Q: What is the target, and where does the antibody sit on it?

A: It is a cyclic nucleotide-binding domain-containing protein from Pseudonocardiales, possibly just one domain. The site spans several strands and adjoining loops. Structures and binding effects here are model predictions, and experiments could disagree.

Q: Here are the sequences.

Target: MSSPPAPGLYCVFRRREVVIPAGDQLPYVDEDWADALVVVASGEVDLCCSRGGSRRFGPGSLLFFVGLGLVALRNPGLGPTVLVAHSRS

Starting antibody Fv: VH: QVQLVQSGAEVKKPGSSVKVSCKASGDTSNLWTSSWVRQAPGQGLEWMGGINLLRGKPNYAPKFQDTVTITADKSTNTVYMEMRSLRSEDTAVYYCASYGYSNDDGDAVAPWGQGTLVTVSS VL: QSALTQPASVSGSPGQSITISCTGTSSDIGDDSEVSWYQQHPGKAPKLMIFDVSKRPSGVSNRFSGSKSGNTASLTISGLQVEDEADYYCSSFSGIRGVEVFGGGTKLTVL

Modelled complex:
Amino acid sequence: MSSPPAPGLYCVFRRREVVIPAGDQLPYVDEDWADALVVVASGEVDLCCSRGGSRRFGPGSLLFFVGLGLVALRNPGLGPTVLVAHSRS
Amino acid sequence: QVQLVQSGAEVKKPGSSVKVSCKASGDTSNLWTSSWVRQAPGQGLEWMGGINLLRGKPNYAPKFQDTVTITADKSTNTVYMEMRSLRSEDTAVYYCASYGYSNDDGDAVAPWGQGTLVTVSS
Amino acid sequence: QSALTQPASVSGSPGQSITISCTGTSSDIGDDSEVSWYQQHPGKAPKLMIFDVSKRPSGVSNRFSGSKSGNTASLTISGLQVEDEADYYCSSFSGIRGVEVFGGGTKLTVL
Repeated sequence: MSSPPAPGLYCVFRRREVVIPAGDQLPYVDEDWADALVVVASGEVDLCCSRGGSRRFGPGSLLFFVGLGLVALRNPGLGPTVLVAHSRS
Repeated sequence: QVQLVQSGAEVKKPGSSVKVSCKASGDTSNLWTSSWVRQAPGQGLEWMGGINLLRGKPNYAPKFQDTVTITADKSTNTVYMEMRSLRSEDTAVYYCASYGYSNDDGDAVAPWGQGTLVTVSS
Repeated sequence: QSALTQPASVSGSPGQSITISCTGTSSDIGDDSEVSWYQQHPGKAPKLMIFDVSKRPSGVSNRFSGSKSGNTASLTISGLQVEDEADYYCSSFSGIRGVEVFGGGTKLTVL
């Protein structure tokens, strides 16, 4: 084959799943979610803020967490919540 | 269910330092942040700064940036506020407060300590 | 100092409703800030009554309610009781800036 792409020009794509058990929560820091585009694959997630405020998102939601002042990700539901994070790095 | 107990009252001279402790007891696993708020005699509440209990990173109000240090010790569930270069106008009751969620329905939990009187006099 | 403006005092009779206002800039009371209300009786620590503009913690009477319109948050106490006599503070916290500001406080007198 006559036209290989130059080394080092390919994007690095990373995918990970994060499962939050029913009624549980994860501590949140921006560094753990840098450049991640997050899909709520199943269940619900509460994005929790420092003074107790929260916003709830269900399956199919497309989220970017960084810079929102979040302190926790909480599963308010009775089944597991699955988040799928897509990042370039 | 969560209680904050602060160290006892202090009498200090101008120019000295004070370090106030705030120990959390009970089910502390869902506390995420803590803050320090002071109240001078007959005055309102004034936020001094806070700390992220997960990372140990403090934030300060600009007025206190250079004189206050907030730290946390996870092994003892204790948060500290140290204030240097005390002046008589720093005489106040100093409160710690923490914030988090209870396990019940995402209800906010915001315990406050009992307050620590710091008196700064010649 | 106080970026949030509250009336210095309000009064009401038992059984009536009263409202305490808390006005700031759009950056203080805007969409990205958490507004809270605290009750403080003499000699005691503040107690959280309302968080995130309008939510009540468990154990707080449904006589206490919060709202926001524009740059003004409001605490309403219905069915006023003598025990409601206290100082009330609003606060606004910005998670993005990591800072909190308190209003100057309002003394509620129940006559």

How are residues identified?

A: Numbering is sequential along each chain, without antibody-specific conventions. Binder residues carry HC or LC, for heavy or light chain; unlabelled residues are the target's. Each round is compared with the reference, the best design so far.

Q: HC Asn30, in CDR-H1, hydrogen-bonds to Gln25. Rate HC N30I: helps, hurts, or neutral?

A: It hurts, in the prediction. The variant cannot be placed reliably on the target. Isoleucine's side chain cannot hydrogen-bond, which may be the reason.

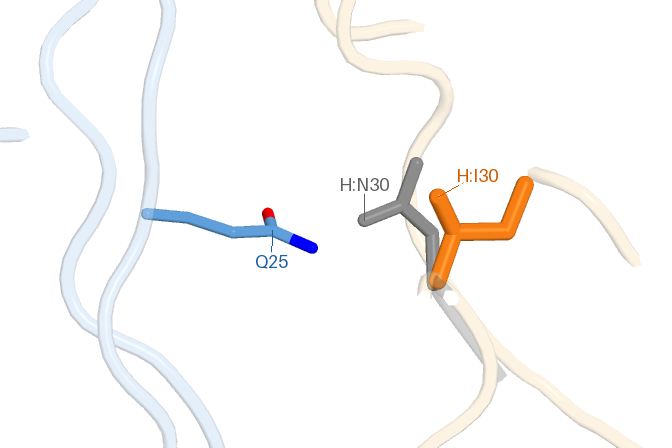
HC N30I beside target Gln25, with the old side chain gray, the new one orange and target residues blue. Throughout, dashed lines are the polar contacts of just the one model drawn; the text goes by what most predictions agree on, which may be fewer bonds.

Q: HC Tyr101, in CDR-H3, touches Cys48 and Gly52 and hydrogen-bonds to the Gly52 backbone. True or false: HC Y101W would cost some binding.

A: False; predicted binding is retained. Tryptophan loses the bond but adds contact with Gly53, perhaps an even trade. Tyrosine stays.

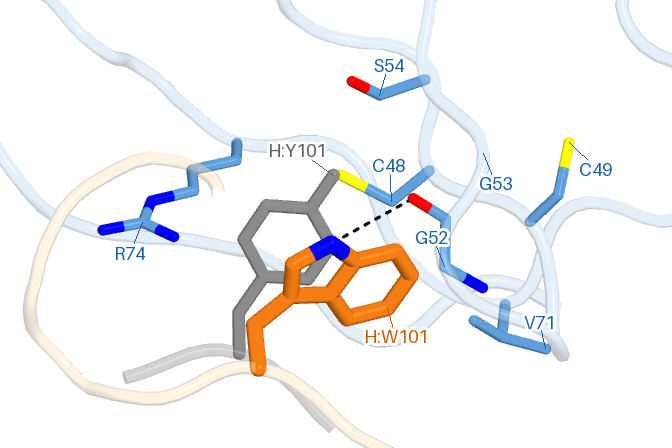
HC Y101W near Cys48, Gly52 and Gly53.

Q: HC Arg55, in CDR-H2, lies against Val29. Does HC R55H enhance binding?

A: No, it reduces predicted binding. No dependable pose emerges, so there are no contacts to explain why.

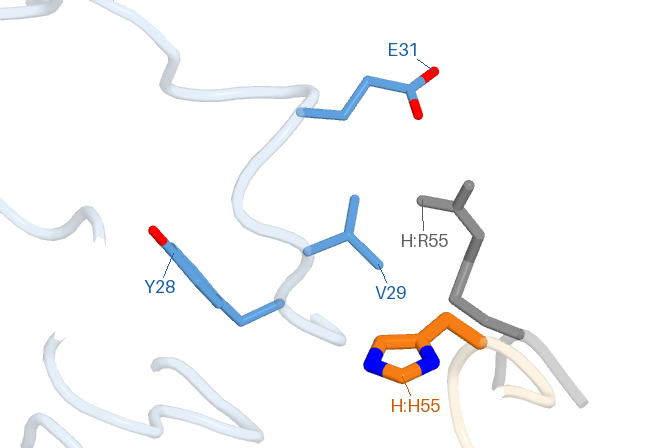
HC R55H near Tyr28, Val29 and Glu31.

Q: HC Ala108, in CDR-H3, grazes Gly52. How would you rate HC A108L?

A: It is predicted to help, and joins the reference. Leucine rests against Gly52, probably filling space that alanine leaves open. Gln25 trades its contact with HC Trp32 for one with HC Tyr101, and HC Asn103 loses a backbone bond to Arg74.

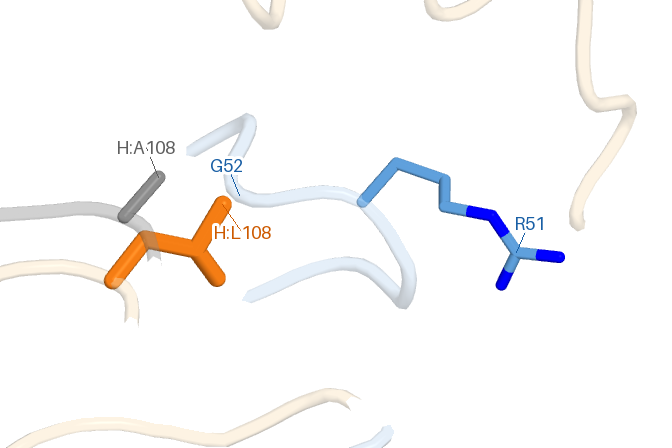
HC A108L beside Arg51 and Gly52.

Q: LC Gly95, in CDR-L3, hardly reaches Gly69. True or false: LC G95N would weaken binding.

A: False; computed binding holds steady. Asparagine meets Cys49, apparently to little benefit, so glycine stays.

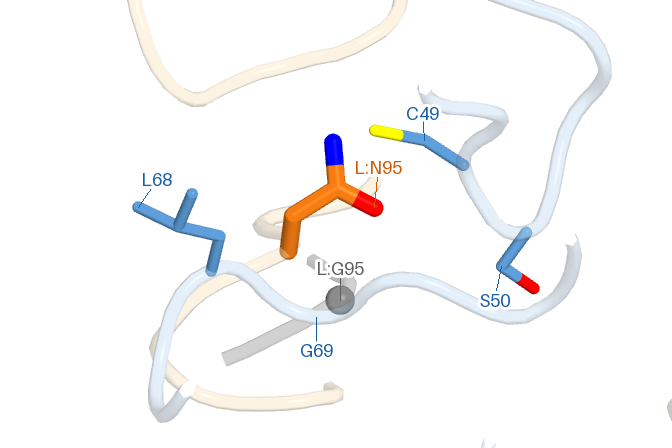
LC G95N near Cys49 and Gly69.

Q: HC Tyr101 now touches Gln25 and Cys48, still bonding to the Gly52 backbone. Does HC Y101W enhance binding in this setting?

A: No, predicted binding is essentially unaltered. Tryptophan lies against Gln25 and Ala72, while HC Trp32 shifts from Ala72 to Ser50. The larger ring seems merely to redistribute contacts.

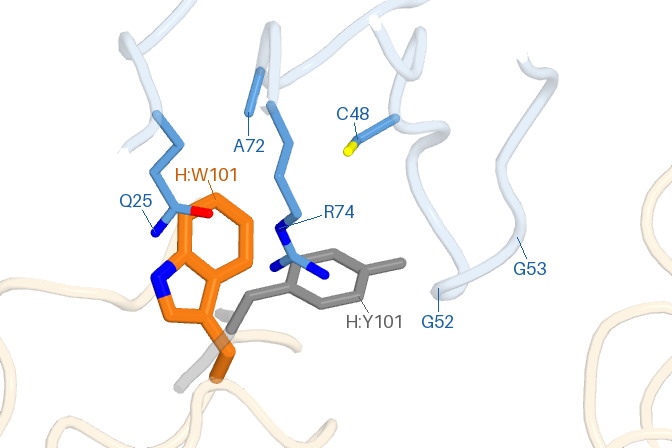
HC Y101W near Gln25, Cys48 and Ala72.

Q: LC Phe51, a framework residue, covers Gly52. Does LC F51L help, hurt, or do neither?

A: It hurts, by the model's estimate. Leucine still touches Gly52, though HC Tyr101 loses Gln25. These small differences do not clearly explain the drop.

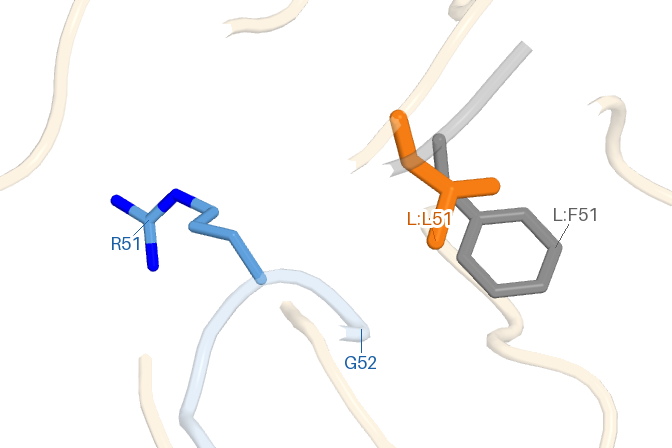
LC F51L beside Arg51 and Gly52.

Q: LC Ser36, in CDR-L1, just brushes Arg51. True or false: LC S36E would cost some binding.

A: True, predicted binding is lost, even though glutamate forms a salt bridge with Arg51. Other contacts rearrange, with HC Leu54 leaving Pro27 and LC Glu34 leaving Cys49. Since LC Glu34 and LC Glu100 already flank Arg51, another acid may crowd the site.

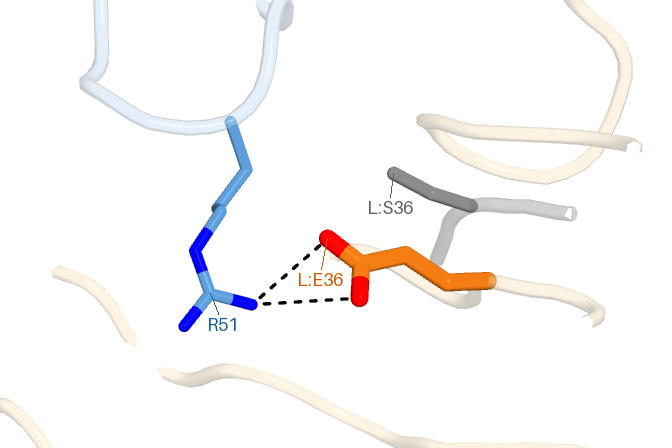
LC S36E beside Arg51.

Q: HC Leu54, in CDR-H2, contacts Pro27 and Val29, and LC Phe93, in CDR-L3, contacts Ser50 and Arg51. Do HC L54W and LC F93S together enhance binding?

A: No, they reduce modelled binding. Tryptophan keeps both partners, but serine scarcely reaches Arg51, and HC Ser35 loses its hydrogen bond to that arginine. Poorer enclosure of Arg51 is a plausible cause, though the swaps cannot be judged separately.

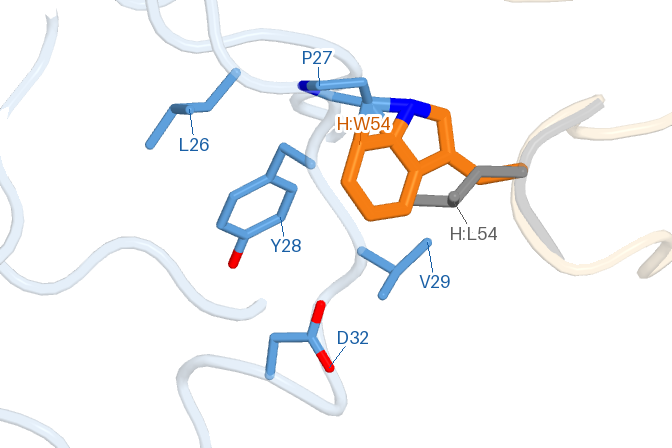
HC L54W near Pro27 and Val29.

Q: HC Trp32, in CDR-H1, sits on Val71 and Ala72. What is your rating for HC W32F?

A: It helps, according to the prediction, and is carried forward. Phenylalanine keeps both contacts and adds Pro27, while HC Tyr101 leaves Gln25 and bonds to the Cys49 backbone. The smaller ring probably fits this nonpolar patch better.

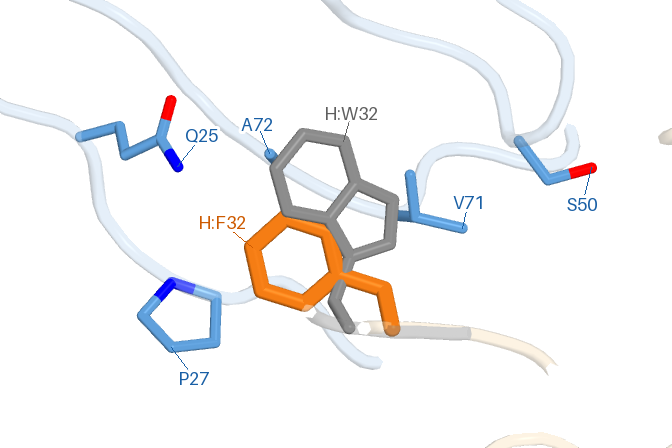
HC W32F among Pro27, Val71 and Ala72.

Q: HC Phe32 now touches Pro27, Val71 and Ala72. LC Glu34, in CDR-L1, contacts Cys49 and bonds to the backbone of Arg51, Gly52 and Gly53. True or false: HC F32W with LC E34Q would cost binding.

A: True, computed binding falls. Tryptophan bonds to Gln25 but gives up Pro27; glutamine keeps its backbone bonds but loses Cys49. Several hydrogen bonds elsewhere disappear. Undoing the previous gain probably contributes, leaving glutamine's own effect uncertain.

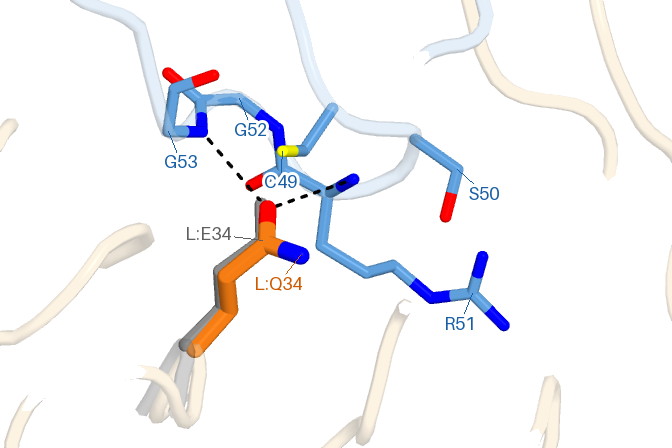
LC E34Q beside the stretch from Cys49 to Gly53.

Q: HC Leu54 still rests on Pro27 and Val29. Does HC L54E enhance binding?

A: Yes, it enhances predicted binding and enters the reference. Glutamate keeps both contacts, while HC Thr33 gains a hydrogen bond to Ser50 and HC Asn103 one to Gln25. Its carbon stem may supply enough packing, with the benefit coming indirectly through neighbouring loops.

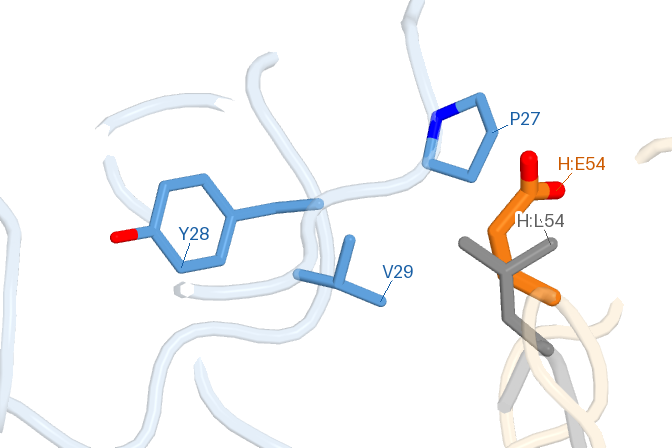
HC L54E near Pro27, Tyr28 and Val29.

Q: LC Phe51 lies over Gly52, and LC Gly98, in CDR-L3, has no lasting target contact. Rate LC F51N with LC G98K.

A: The pair is predicted to help, and both are kept. Asparagine hydrogen-bonds to the Arg51 backbone, which leucine at that position could not do, while lysine finds no steady partner. The bond is a tempting explanation, but neither swap is tested alone.

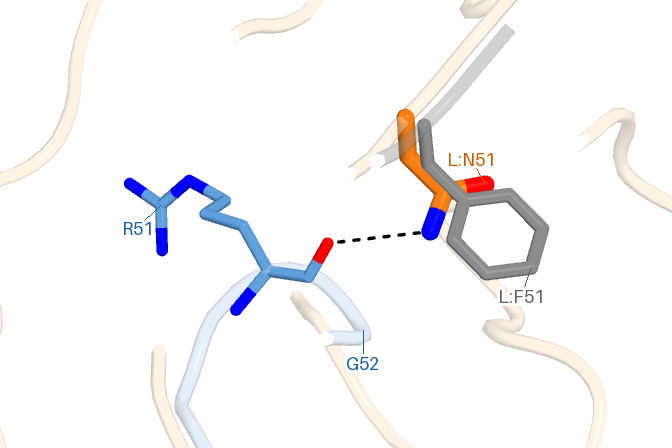
LC F51N beside Arg51 and Gly52.

Q: HC Gly106, in CDR-H3, only skims Arg74. True or false: HC G106Y would sacrifice some binding.

A: True, in the model. Tyrosine reaches Arg74 and Pro76, but the bonds from HC Thr33 to Ser50 and HC Asn103 to Gln25 vanish. Replacing flexible glycine with a bulky ring may disturb the loop's fit.

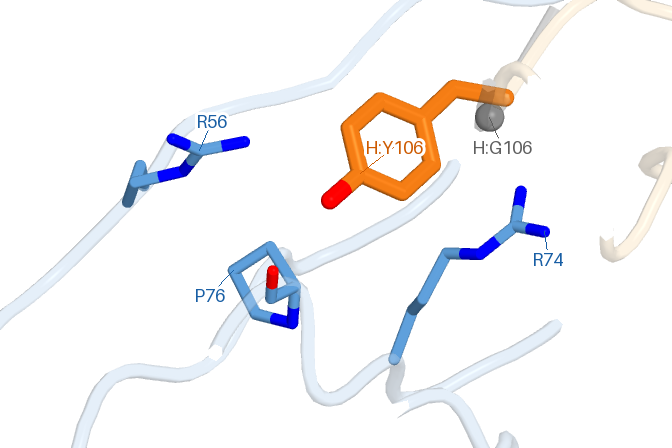
HC G106Y near Arg56, Arg74 and Pro76.

Q: LC Phe93 lies against Ser50 and Arg51. Does LC F93L enhance binding?

A: No, expected binding is about the same, and phenylalanine stays. Leucine keeps only Arg51, and HC Thr33 loses its bond to Ser50. A sizeable nonpolar group against Arg51 may be enough.

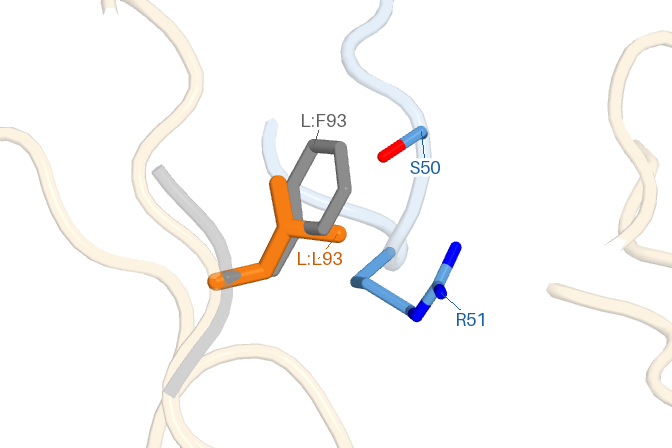
LC F93L beside Ser50 and Arg51.

Q: HC Arg55 touches Val29 and now forms a salt bridge with Asp32. Where does HC R55S rate?

A: Neutral, as predicted, so arginine remains. Serine loses the bridge and hardly reaches Val29, suggesting those contacts are dispensable. The earlier setback may therefore reflect histidine itself more than the missing arginine.

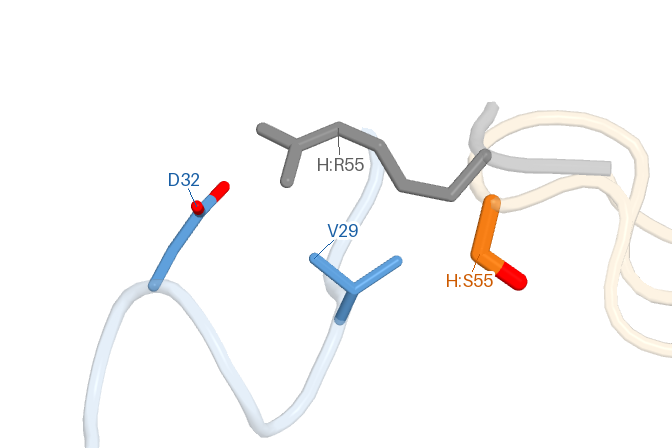
HC R55S near Val29 and Asp32.

Q: Back to LC Phe93, against Ser50 and Arg51. True or false: LC F93P would cost binding.

A: True, and the predicted loss is large. Proline makes no steady target contact. HC Thr33 loses Ser50 and Val71, and HC Ser35 its bond to Arg51, although LC Asp52 gains a backbone bond there. Proline probably both removes packing and distorts CDR-L3.

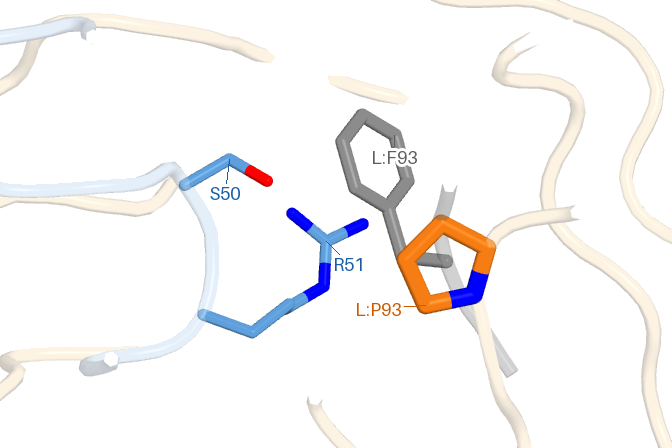
LC F93P near Ser50 and Arg51.

Q: Which design is best overall?

A: The one carrying HC W32F, L54E and A108L with LC F51N and G98K. Its predicted binding is far better than the starting design's, and its interface is modelled with confidence.

Final sequence: VH: QVQLVQSGAEVKKPGSSVKVSCKASGDTSNLFTSSWVRQAPGQGLEWMGGINLERGKPNYAPKFQDTVTITADKSTNTVYMEMRSLRSEDTAVYYCASYGYSNDDGDLVAPWGQGTLVTVSS VL: QSALTQPASVSGSPGQSITISCTGTSSDIGDDSEVSWYQQHPGKAPKLMINDVSKRPSGVSNRFSGSKSGNTASLTISGLQVEDEADYYCSSFSGIRKVEVFGGGTKLTVL

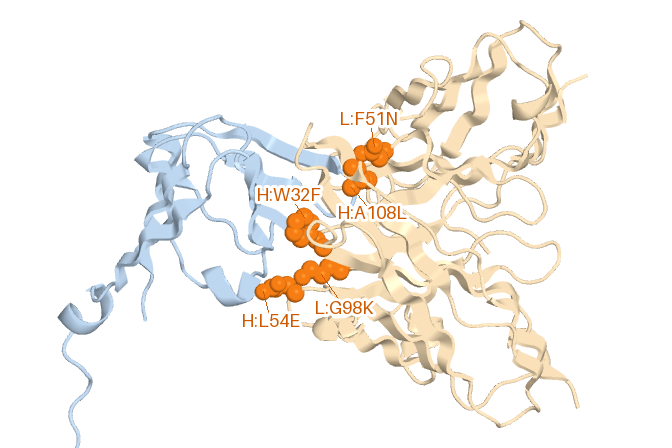
The final complex, with the target pale blue, the binder pale orange and side chains that differ from the start as orange spheres.

Q: What does this target want from a binder?

A: The predictions favor a close fit around Cys49 to Gly53. Arg51 takes a salt bridge from LC Glu100, a hydrogen bond from HC Ser35, and packing from HC Tyr99, HC Leu108 and phenylalanine or leucine at LC position 93. The backbone there suits polar partners: LC Glu34, LC Asn51 and HC Tyr101, although tryptophan serves about as well as that tyrosine.

Across Pro27, Val71 and Ala72, they favor phenylalanine over tryptophan at HC position 32, with glutamate nearby at HC position 54 and HC Asn30 bonding to Gln25.

They disfavor proline at LC position 93, another acid at LC position 36, leucine at LC position 51, and isoleucine, histidine and tyrosine at HC positions 30, 55 and 106, respectively. A new contact is worth little in these predictions if it displaces those already holding the interface together.